Student: The target is a STAS/SEC14 domain-containing protein from Burkholderiales, possibly just one domain of it: MNEQVWVECVGDLIVARMRGTVSAQVLQDCQERVVTLARDSGRERVLYDALEMDPPSVDLTFEQRKLDAALGGLRLRRAIVVPNSRLAYLARLAFGEGEYRVFYSDMVAAVKWLSGSLPGV

The starting design is a 70-residue minibinder: SAFEEARKKLKTLIDVAEEFVNSPVKKSFSKEEKKKIAKQFLEEFSEFDPSVPTEEDREKIEKALEKIVQ

Computed backbone of the complex, before any changes:
């Protein structure tokens, strides 16, 4: 697999898609690209598409938690879309606190939640 | 079955907690962060129906949580 992470702007969203076995360096690169786009474009909403991601190790999960905690000054709303319950659990550990939500294979619900298109918001 | 699915999720929680205890990444967290992580594991464990964990499961998670906060 020649490219494991894609980060791009789609409408008002930053979309970070992860595929296959993701290393700690790739996670760090992904986060740097997300931060750069957020600062340069003013976008505050991130969709992490992990539908094709292999299950990460516990080390990798907690490395992501550290990267996420370092976002301090950027107030990002994060939706994480995962393919199964194990990755859902690991994602809840990886993002811990702040404004985020994990979605089990439901990309449409994730995009709606990110955009504030839920009723009353 | 719903029970077997709950057992799998519980096993995952315990396995992840034990893996974190033994992981090099643990040392990179502060004492306060370790307390928050342990609280999160405990909260997740407490959401299971009381009939799902065995006595052995409870002992494993208690031991892991103690080690996380050391």
């Amino acid at each position: 697999m020649n490219e494991q992470v894609w980060v791009e702007c789609v409408g008002d969203l930053i979309v970070a898609r992860m595929r296959g076995t993701v290393s700690a360096q790739v996670l760090q690169d992904c986060q740097e690209r997300v931060v750069t786009l957020a600062r340069d474009s003013g976008r505050e909403r991130v969709l992490y598409d992990a539908l094709e991601m292999d299950p990460p190790s516990v080390d990798l999960t907690f490395e992501q938690r550290k990267l996420d905690a370092a976002l301090g000054g950027l107030r990002l709303r994060r939706a994480i879309v995962v393919p199964n319950s194990r990755l859902a659990y690991l994602a809840r550990l990886a993002f811990g606190e702040g404004e985020y939500r994990v979605f089990y294979s439901d990309m449409v619900a994730a995009v709606k939640w990110l955009s504030g298109s839920l009723p009353g918001v | 079955s719903a029970f077997e699915e709950a057992r799998k999720k519980l096993k995952t929680l315990i396995d992840v907690a034990e893996e974190f205890v033994n992981s090099p990444v643990k040392k990179s967290f502060s004492k306060e962060e370790k307390k928050k992580i342990a609280k999160q594991f405990l909260e997740e464990f407490s959401e299971f129906d009381p009939s799902v964990p065995t006595e052995e499961d409870r002992e494993k998670i208690e031991k892991a949580l103690e080690k996380i906060v050391q």

Where do they meet?

Tutor: Mainly along two helical stretches of the target, one carrying V58, D59, F62, E63, R65 and K66, the other R86, Y89, L90, R92 and L93. The binder covers them with hydrophobic residues from its first three helices and a loop, flanked by hydrogen bonds and salt bridges. Every structure here is modeled, and every statement about binding is a prediction from those models, not a measurement.

Student: Each candidate is compared with the incumbent, the best design so far. What does P24K in the binder's second helix do?

Tutor: Predicted affinity is lower. P24 only grazes target D59, yet with lysine the binder cannot be placed reliably. Proline's rigidity may help shape the start of this helix.

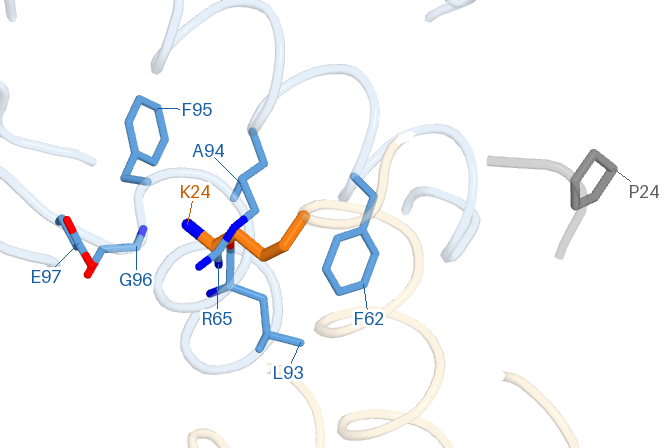
P24K overlaid on the earlier pose near target F62, R65 and L93 through E97, with the old side chain gray, the new one orange and target residues blue. The close-ups each come from a single predicted structure, whose polar contacts are dashed; the text counts only contacts that most of the models share.

Student: What about F20M, in the first helix?

Tutor: It gives higher predicted affinity and becomes the incumbent. Phenylalanine touches target V58 and F62, methionine only F62. Elsewhere, binder K9 gains a backbone hydrogen bond to target Y89 and binder E33 a salt bridge to target R65, while binder Q40 leaves target L93. The benefit may come from these indirect adjustments.

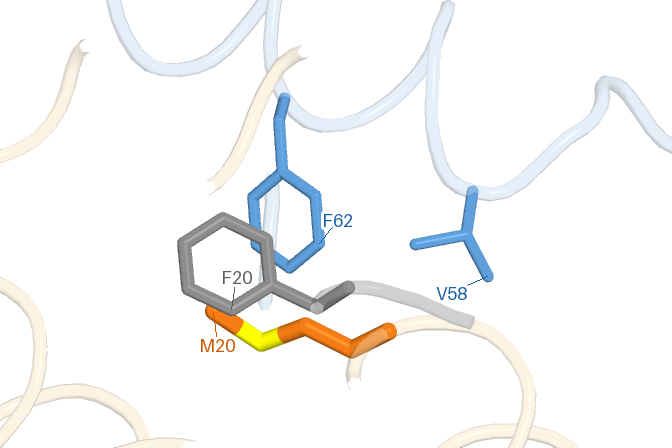
F20M with target V58 and F62.

Student: And T12I in the first helix with E44M in the third?

Tutor: Predicted affinity is much higher, and both substitutions carry forward. I12 keeps threonine's contacts with target R86 and Y89 and adds S85. M44 trades glutamate's salt bridge to target R92 for nonpolar contact with R92 and L93, still touching Y89, while binder E47 takes over the bridge. More hydrophobic cover around Y89 plausibly helps, though neither substitution can claim the credit alone.

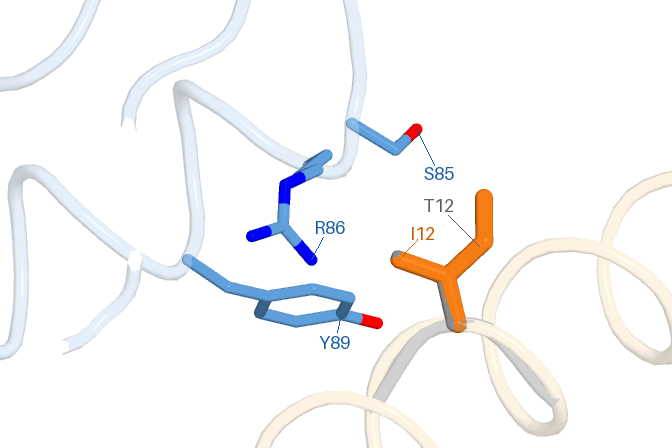
T12I with target S85, R86 and Y89.

Student: How do K36Y and F41Y fare in the third helix?

Tutor: They leave predicted affinity much lower. Y36 rests against target R65 and E97, which lysine only brushes, and Y41 still meets target L93. However, binder V16 loses target L90, and binder F29 and E33 lose target R65. The tyrosines may disturb their neighbors, but their effects cannot be separated.

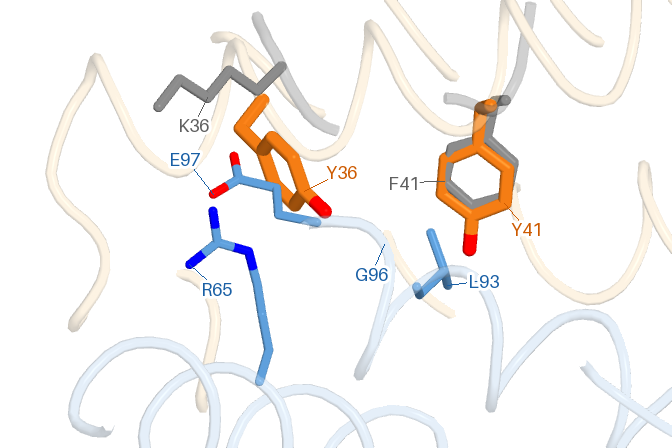
K36Y and F41Y with target R65, L93, G96 and E97.

Student: What happens with L13Y and Q40L?

Tutor: Predicted affinity is lower, and the binder sits differently. In the first helix, position 13 exchanges contact with target Y89 for a hydrogen bond to R65. In the third, Q40 hydrogen-bonds to target R65 and the backbone of R92. Leucine cannot, and lies against F62 and L93 instead. Either substitution might unsettle the pose.

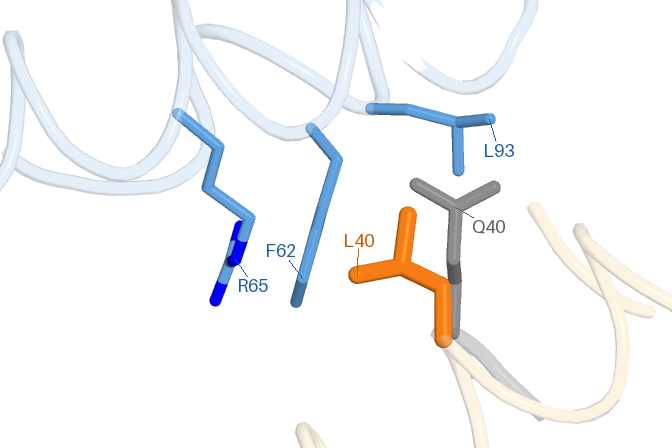
Q40L with target F62, R65 and L93, the old binder overlaid on the new pose.

Student: Does V25I, in the second helix, matter?

Tutor: Predicted affinity is about the same, so the incumbent stays. Isoleucine retains valine's contacts with target D59 and F62 and also reaches E63. The extra carbon fits without evident benefit.

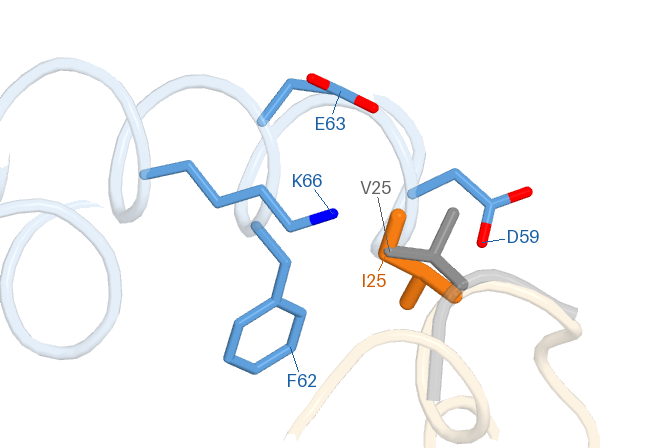
V25I with target D59, F62, E63 and K66.

Student: What of E33P in the third helix, with F48A in the loop after it?

Tutor: The pair has much lower predicted affinity, and no dependable placement emerges. E33 forms a salt bridge with target R65, whereas F48 hardly meets target Y89. Proline could distort the helix, or alanine could leave a cavity within the binder, so the missing bridge need not be the cause.

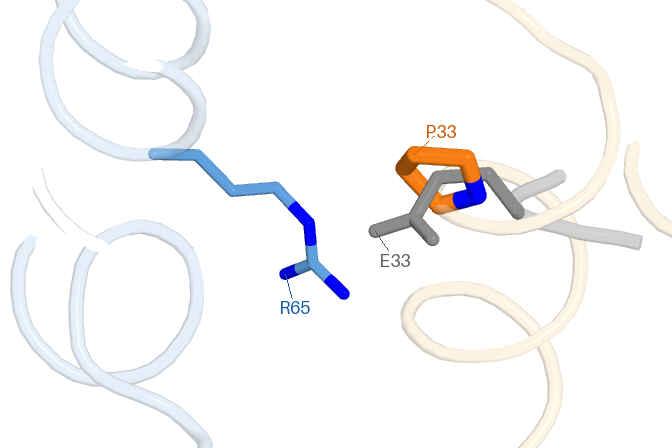
E33P overlaid on the earlier pose, with target R65.

Student: And S28A, in the second helix?

Tutor: Predicted affinity is essentially unchanged, and the incumbent remains. Serine hydrogen-bonds to target K66, while alanine makes no lasting contact. That bond seems dispensable, perhaps because water can satisfy the lysine equally well.

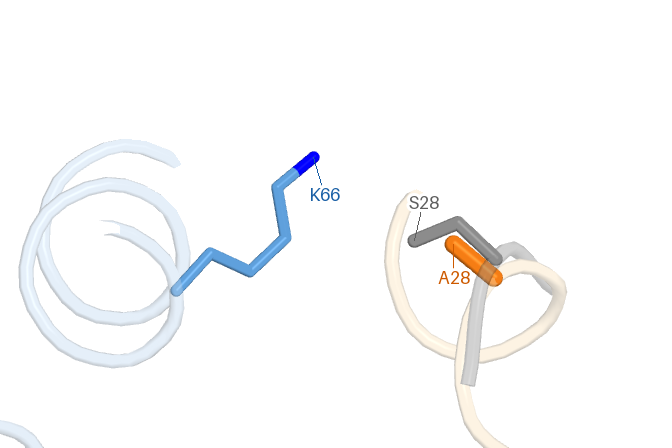
S28A with target K66.

Student: What does I37F do in the third helix?

Tutor: It leaves predicted affinity about level and is not kept. The ring preserves contact with target F62 and R65 and adds L93, which binder Q40 also regains. Meanwhile binder V16 loses target L90, and binder F29 and E33 lose target R65. Gains and losses may cancel.

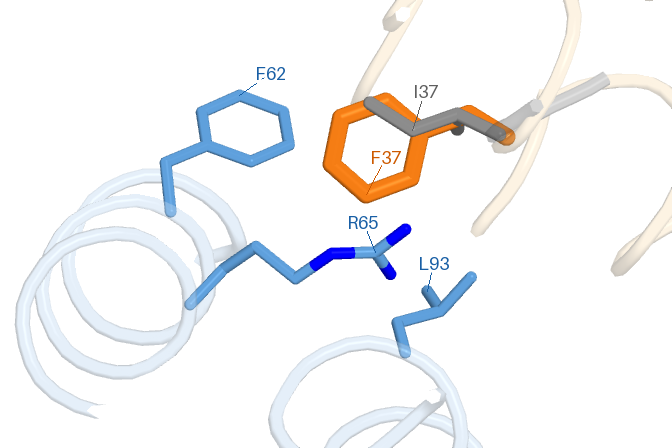
I37F with target F62, R65 and L93.

Student: And F41N, one turn along?

Tutor: Again predicted affinity scarcely moves, and the incumbent holds. Phenylalanine leans on target L93, which asparagine only skims. Binder Q40 loses its bond to the target R92 backbone, but binder V16, M20 and S23 pick up target R86, L93 and F62, respectively, possibly compensating.

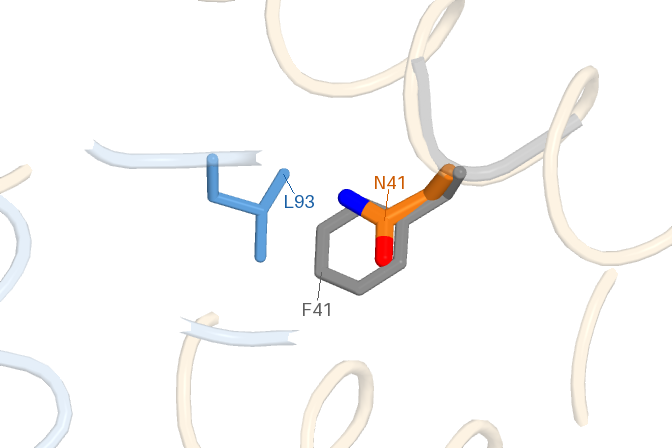
F41N with target L93.

Student: How about E19Q in the first helix, together with M44L?

Tutor: Predicted affinity is lower. Q19 still touches target V58, but glutamate's salt bridge to target R86 becomes a hydrogen bond, although binder D15 now bridges to R86. L44 meets the same target residues as methionine. The missing charge or leucine's branched shape could be responsible.

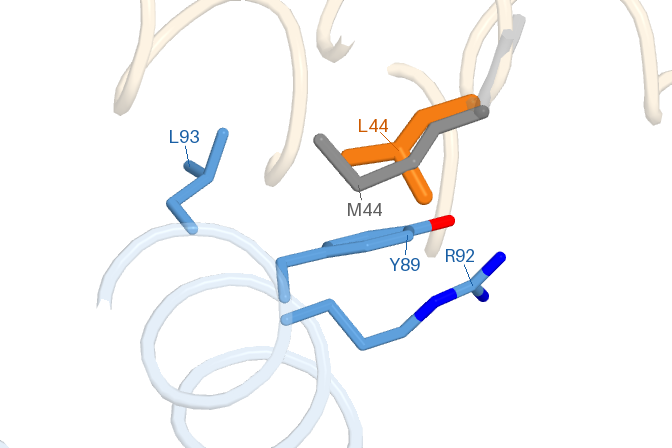
M44L with target Y89, R92 and L93.

Student: What does Q40W do by itself?

Tutor: It yields lower predicted affinity and a different pose. Tryptophan lies against target F62, R65 and L93, giving up glutamine's hydrogen bonds to R65 and the R92 backbone. Together with the Q40L candidate, this suggests that those directional bonds help position the binder.

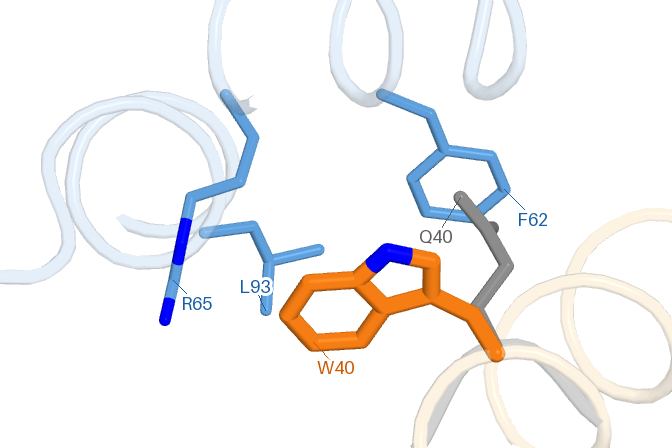
Q40W with target F62, R65 and L93, the old binder overlaid on the new pose.

Student: And K9Q with E19V, both in the first helix?

Tutor: Predicted affinity is much lower. Position 9 loses its backbone hydrogen bond to target Y89, and glutamine merely brushes S85 and Y89. V19 keeps target V58 but cannot pair with R86. Both candidates that remove E19's charge suffer, which hints that it matters, though each carries another substitution.

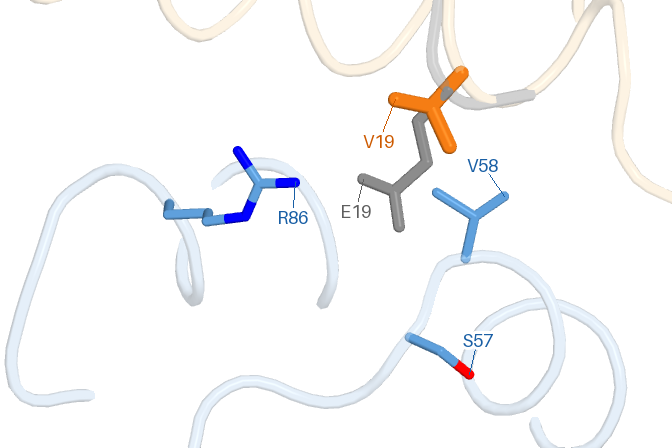
E19V with target S57, V58 and R86.

Student: What about M20F, with R58K in the binder's fourth helix?

Tutor: Predicted affinity is higher, making this the incumbent. Both methionine and phenylalanine here touch target V58 and F62, and neither residue at binder position 58 steadily meets the target. Binder K9, V25 and Q40 gain close contact with target Y89, E63 and L93, respectively, while binder E33 and I37 lose target R65.

Student: Doesn't that reverse F20M?

Tutor: Yes, but now alongside I12, M44 and K58. The preference may depend on that background, or R58K may act indirectly. The contacts do not settle it.

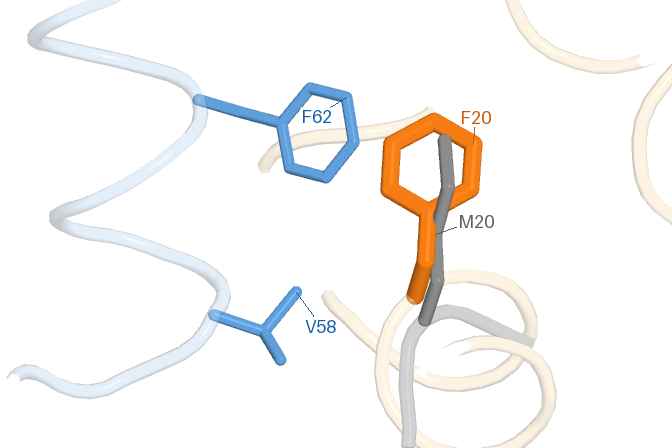
M20F with target V58 and F62.

Student: What happens with F20N?

Tutor: Lower predicted affinity results. Asparagine keeps target F62 but loses V58, and the contacts just gained by binder K9, V25 and Q40 disappear, though binder I12 reaches target S85 and the E33 bridge returns. A small polar residue probably covers this hydrophobic patch less well than phenylalanine or methionine.

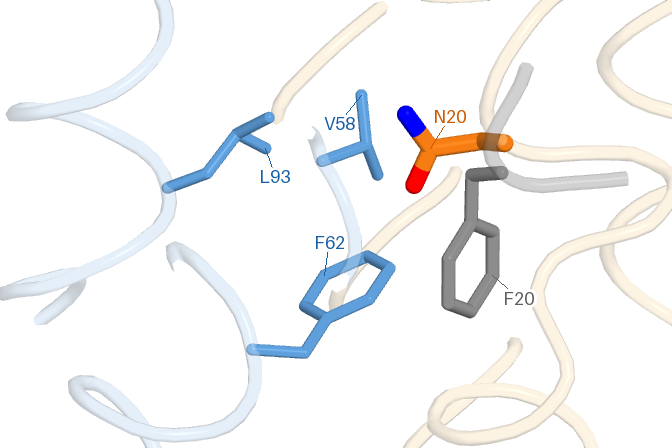
F20N with target V58, F62 and L93.

Student: And F20Y?

Tutor: Predicted affinity is roughly equal, so F20 stays. Tyrosine also spans target V58 and F62, although binder V25 and Q40 lose target E63 and L93. The ring appears sufficient, with no advantage from the hydroxyl.

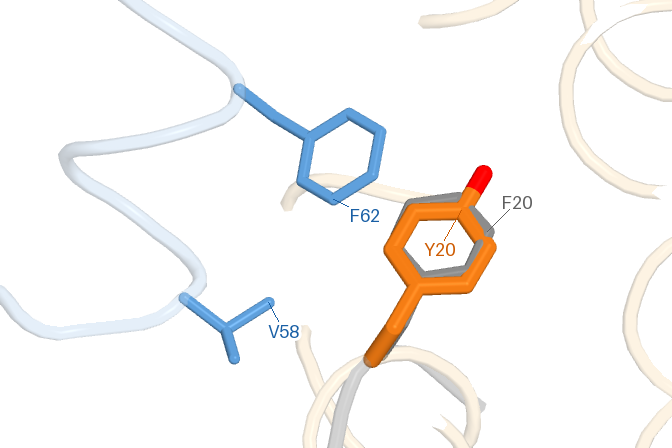
F20Y with target V58 and F62.

Student: How do L13I and K36R fare?

Tutor: Predicted affinity is much lower, with an altered pose. Position 13 leaves target Y89 and only grazes R65. Position 36 abandons its salt bridge with target E97 for one with D59, also touching V58. Chemically conservative substitutions can evidently reposition a binder, though which is responsible is unclear.

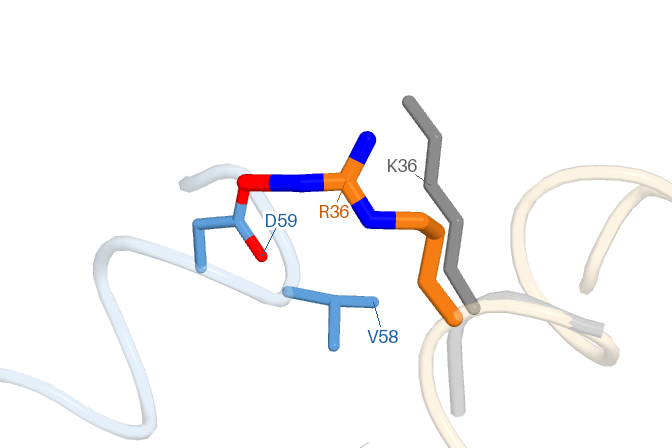
K36R with target V58 and D59, the old binder overlaid on the new pose.

Student: What does M44S do?

Tutor: It leaves predicted affinity much lower. Methionine lies across target Y89, R92 and L93, while serine holds none of them. Binder Q40 also loses target L93 and the R92 backbone bond, and binder V25 loses target E63. This single substitution suggests that position 44 needs reach and nonpolar surface.

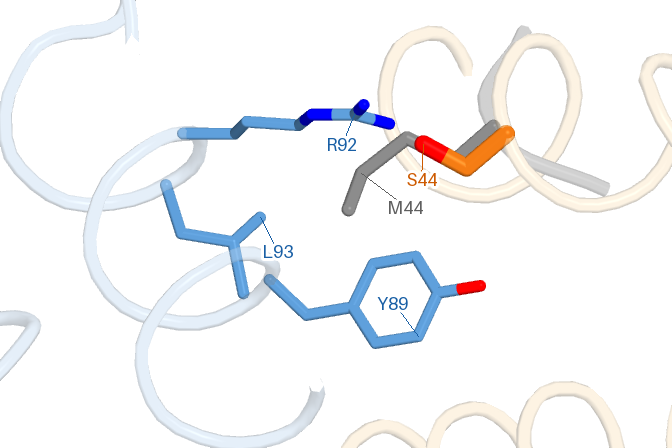
M44S with target Y89, R92 and L93.

Student: And V25F with M44L?

Tutor: Predicted affinity is much lower, and the binder settles differently. Position 25 moves from target D59, F62 and E63 to Y89, while position 44 moves from Y89, R92 and L93 to R65. Leucine keeps its contacts in the earlier M44L candidate, so phenylalanine's bulk is a suspect, without proof.

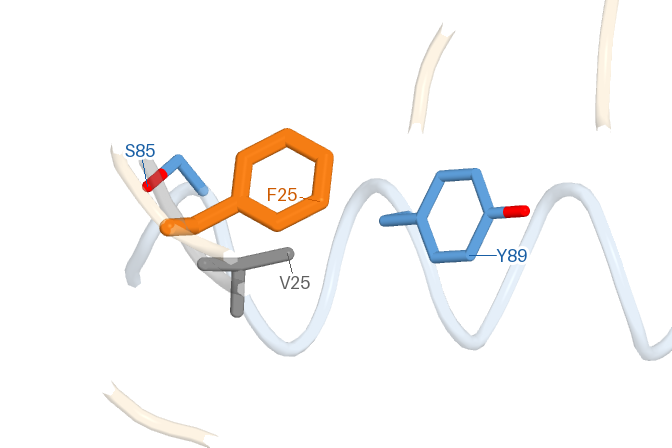
V25F with target S85 and Y89, the old binder overlaid on the new pose.

Student: Which design is best overall?

Tutor: The incumbent carrying T12I, E44M and R58K, with F20 restored. Its modeled interface is confident, and its predicted affinity is much higher than the start's. Its sequence is: SAFEEARKKLKILIDVAEEFVNSPVKKSFSKEEKKKIAKQFLEMFSEFDPSVPTEEDKEKIEKALEKIVQ

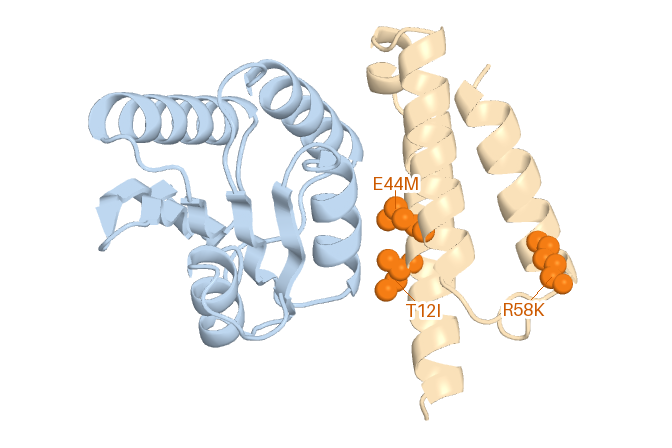
The final complex, target pale blue and binder pale orange, with side chains that differ from the start as orange spheres.

Student: So what does this target want from a binder?

Tutor: The predictions favor hydrophobic cover over two patches. Around target Y89 and L93, they favor methionine at binder position 44, accompanied by I12 and L13. Over target V58 and F62, they favor a large residue at binder position 20, whether phenylalanine, tyrosine or methionine, with valine or isoleucine at 25.

Among polar residues, they support binder Q40 bonding to target R65 and the R92 backbone and, less certainly, binder E19 pairing with target R86 and binder K36 with target E97. Binder positions 28, 37 and 41 tolerate some change. The predictions argue against serine at 44, asparagine at 20, tryptophan at 40 and lysine in place of P24, and against assuming that an added contact brings a better design.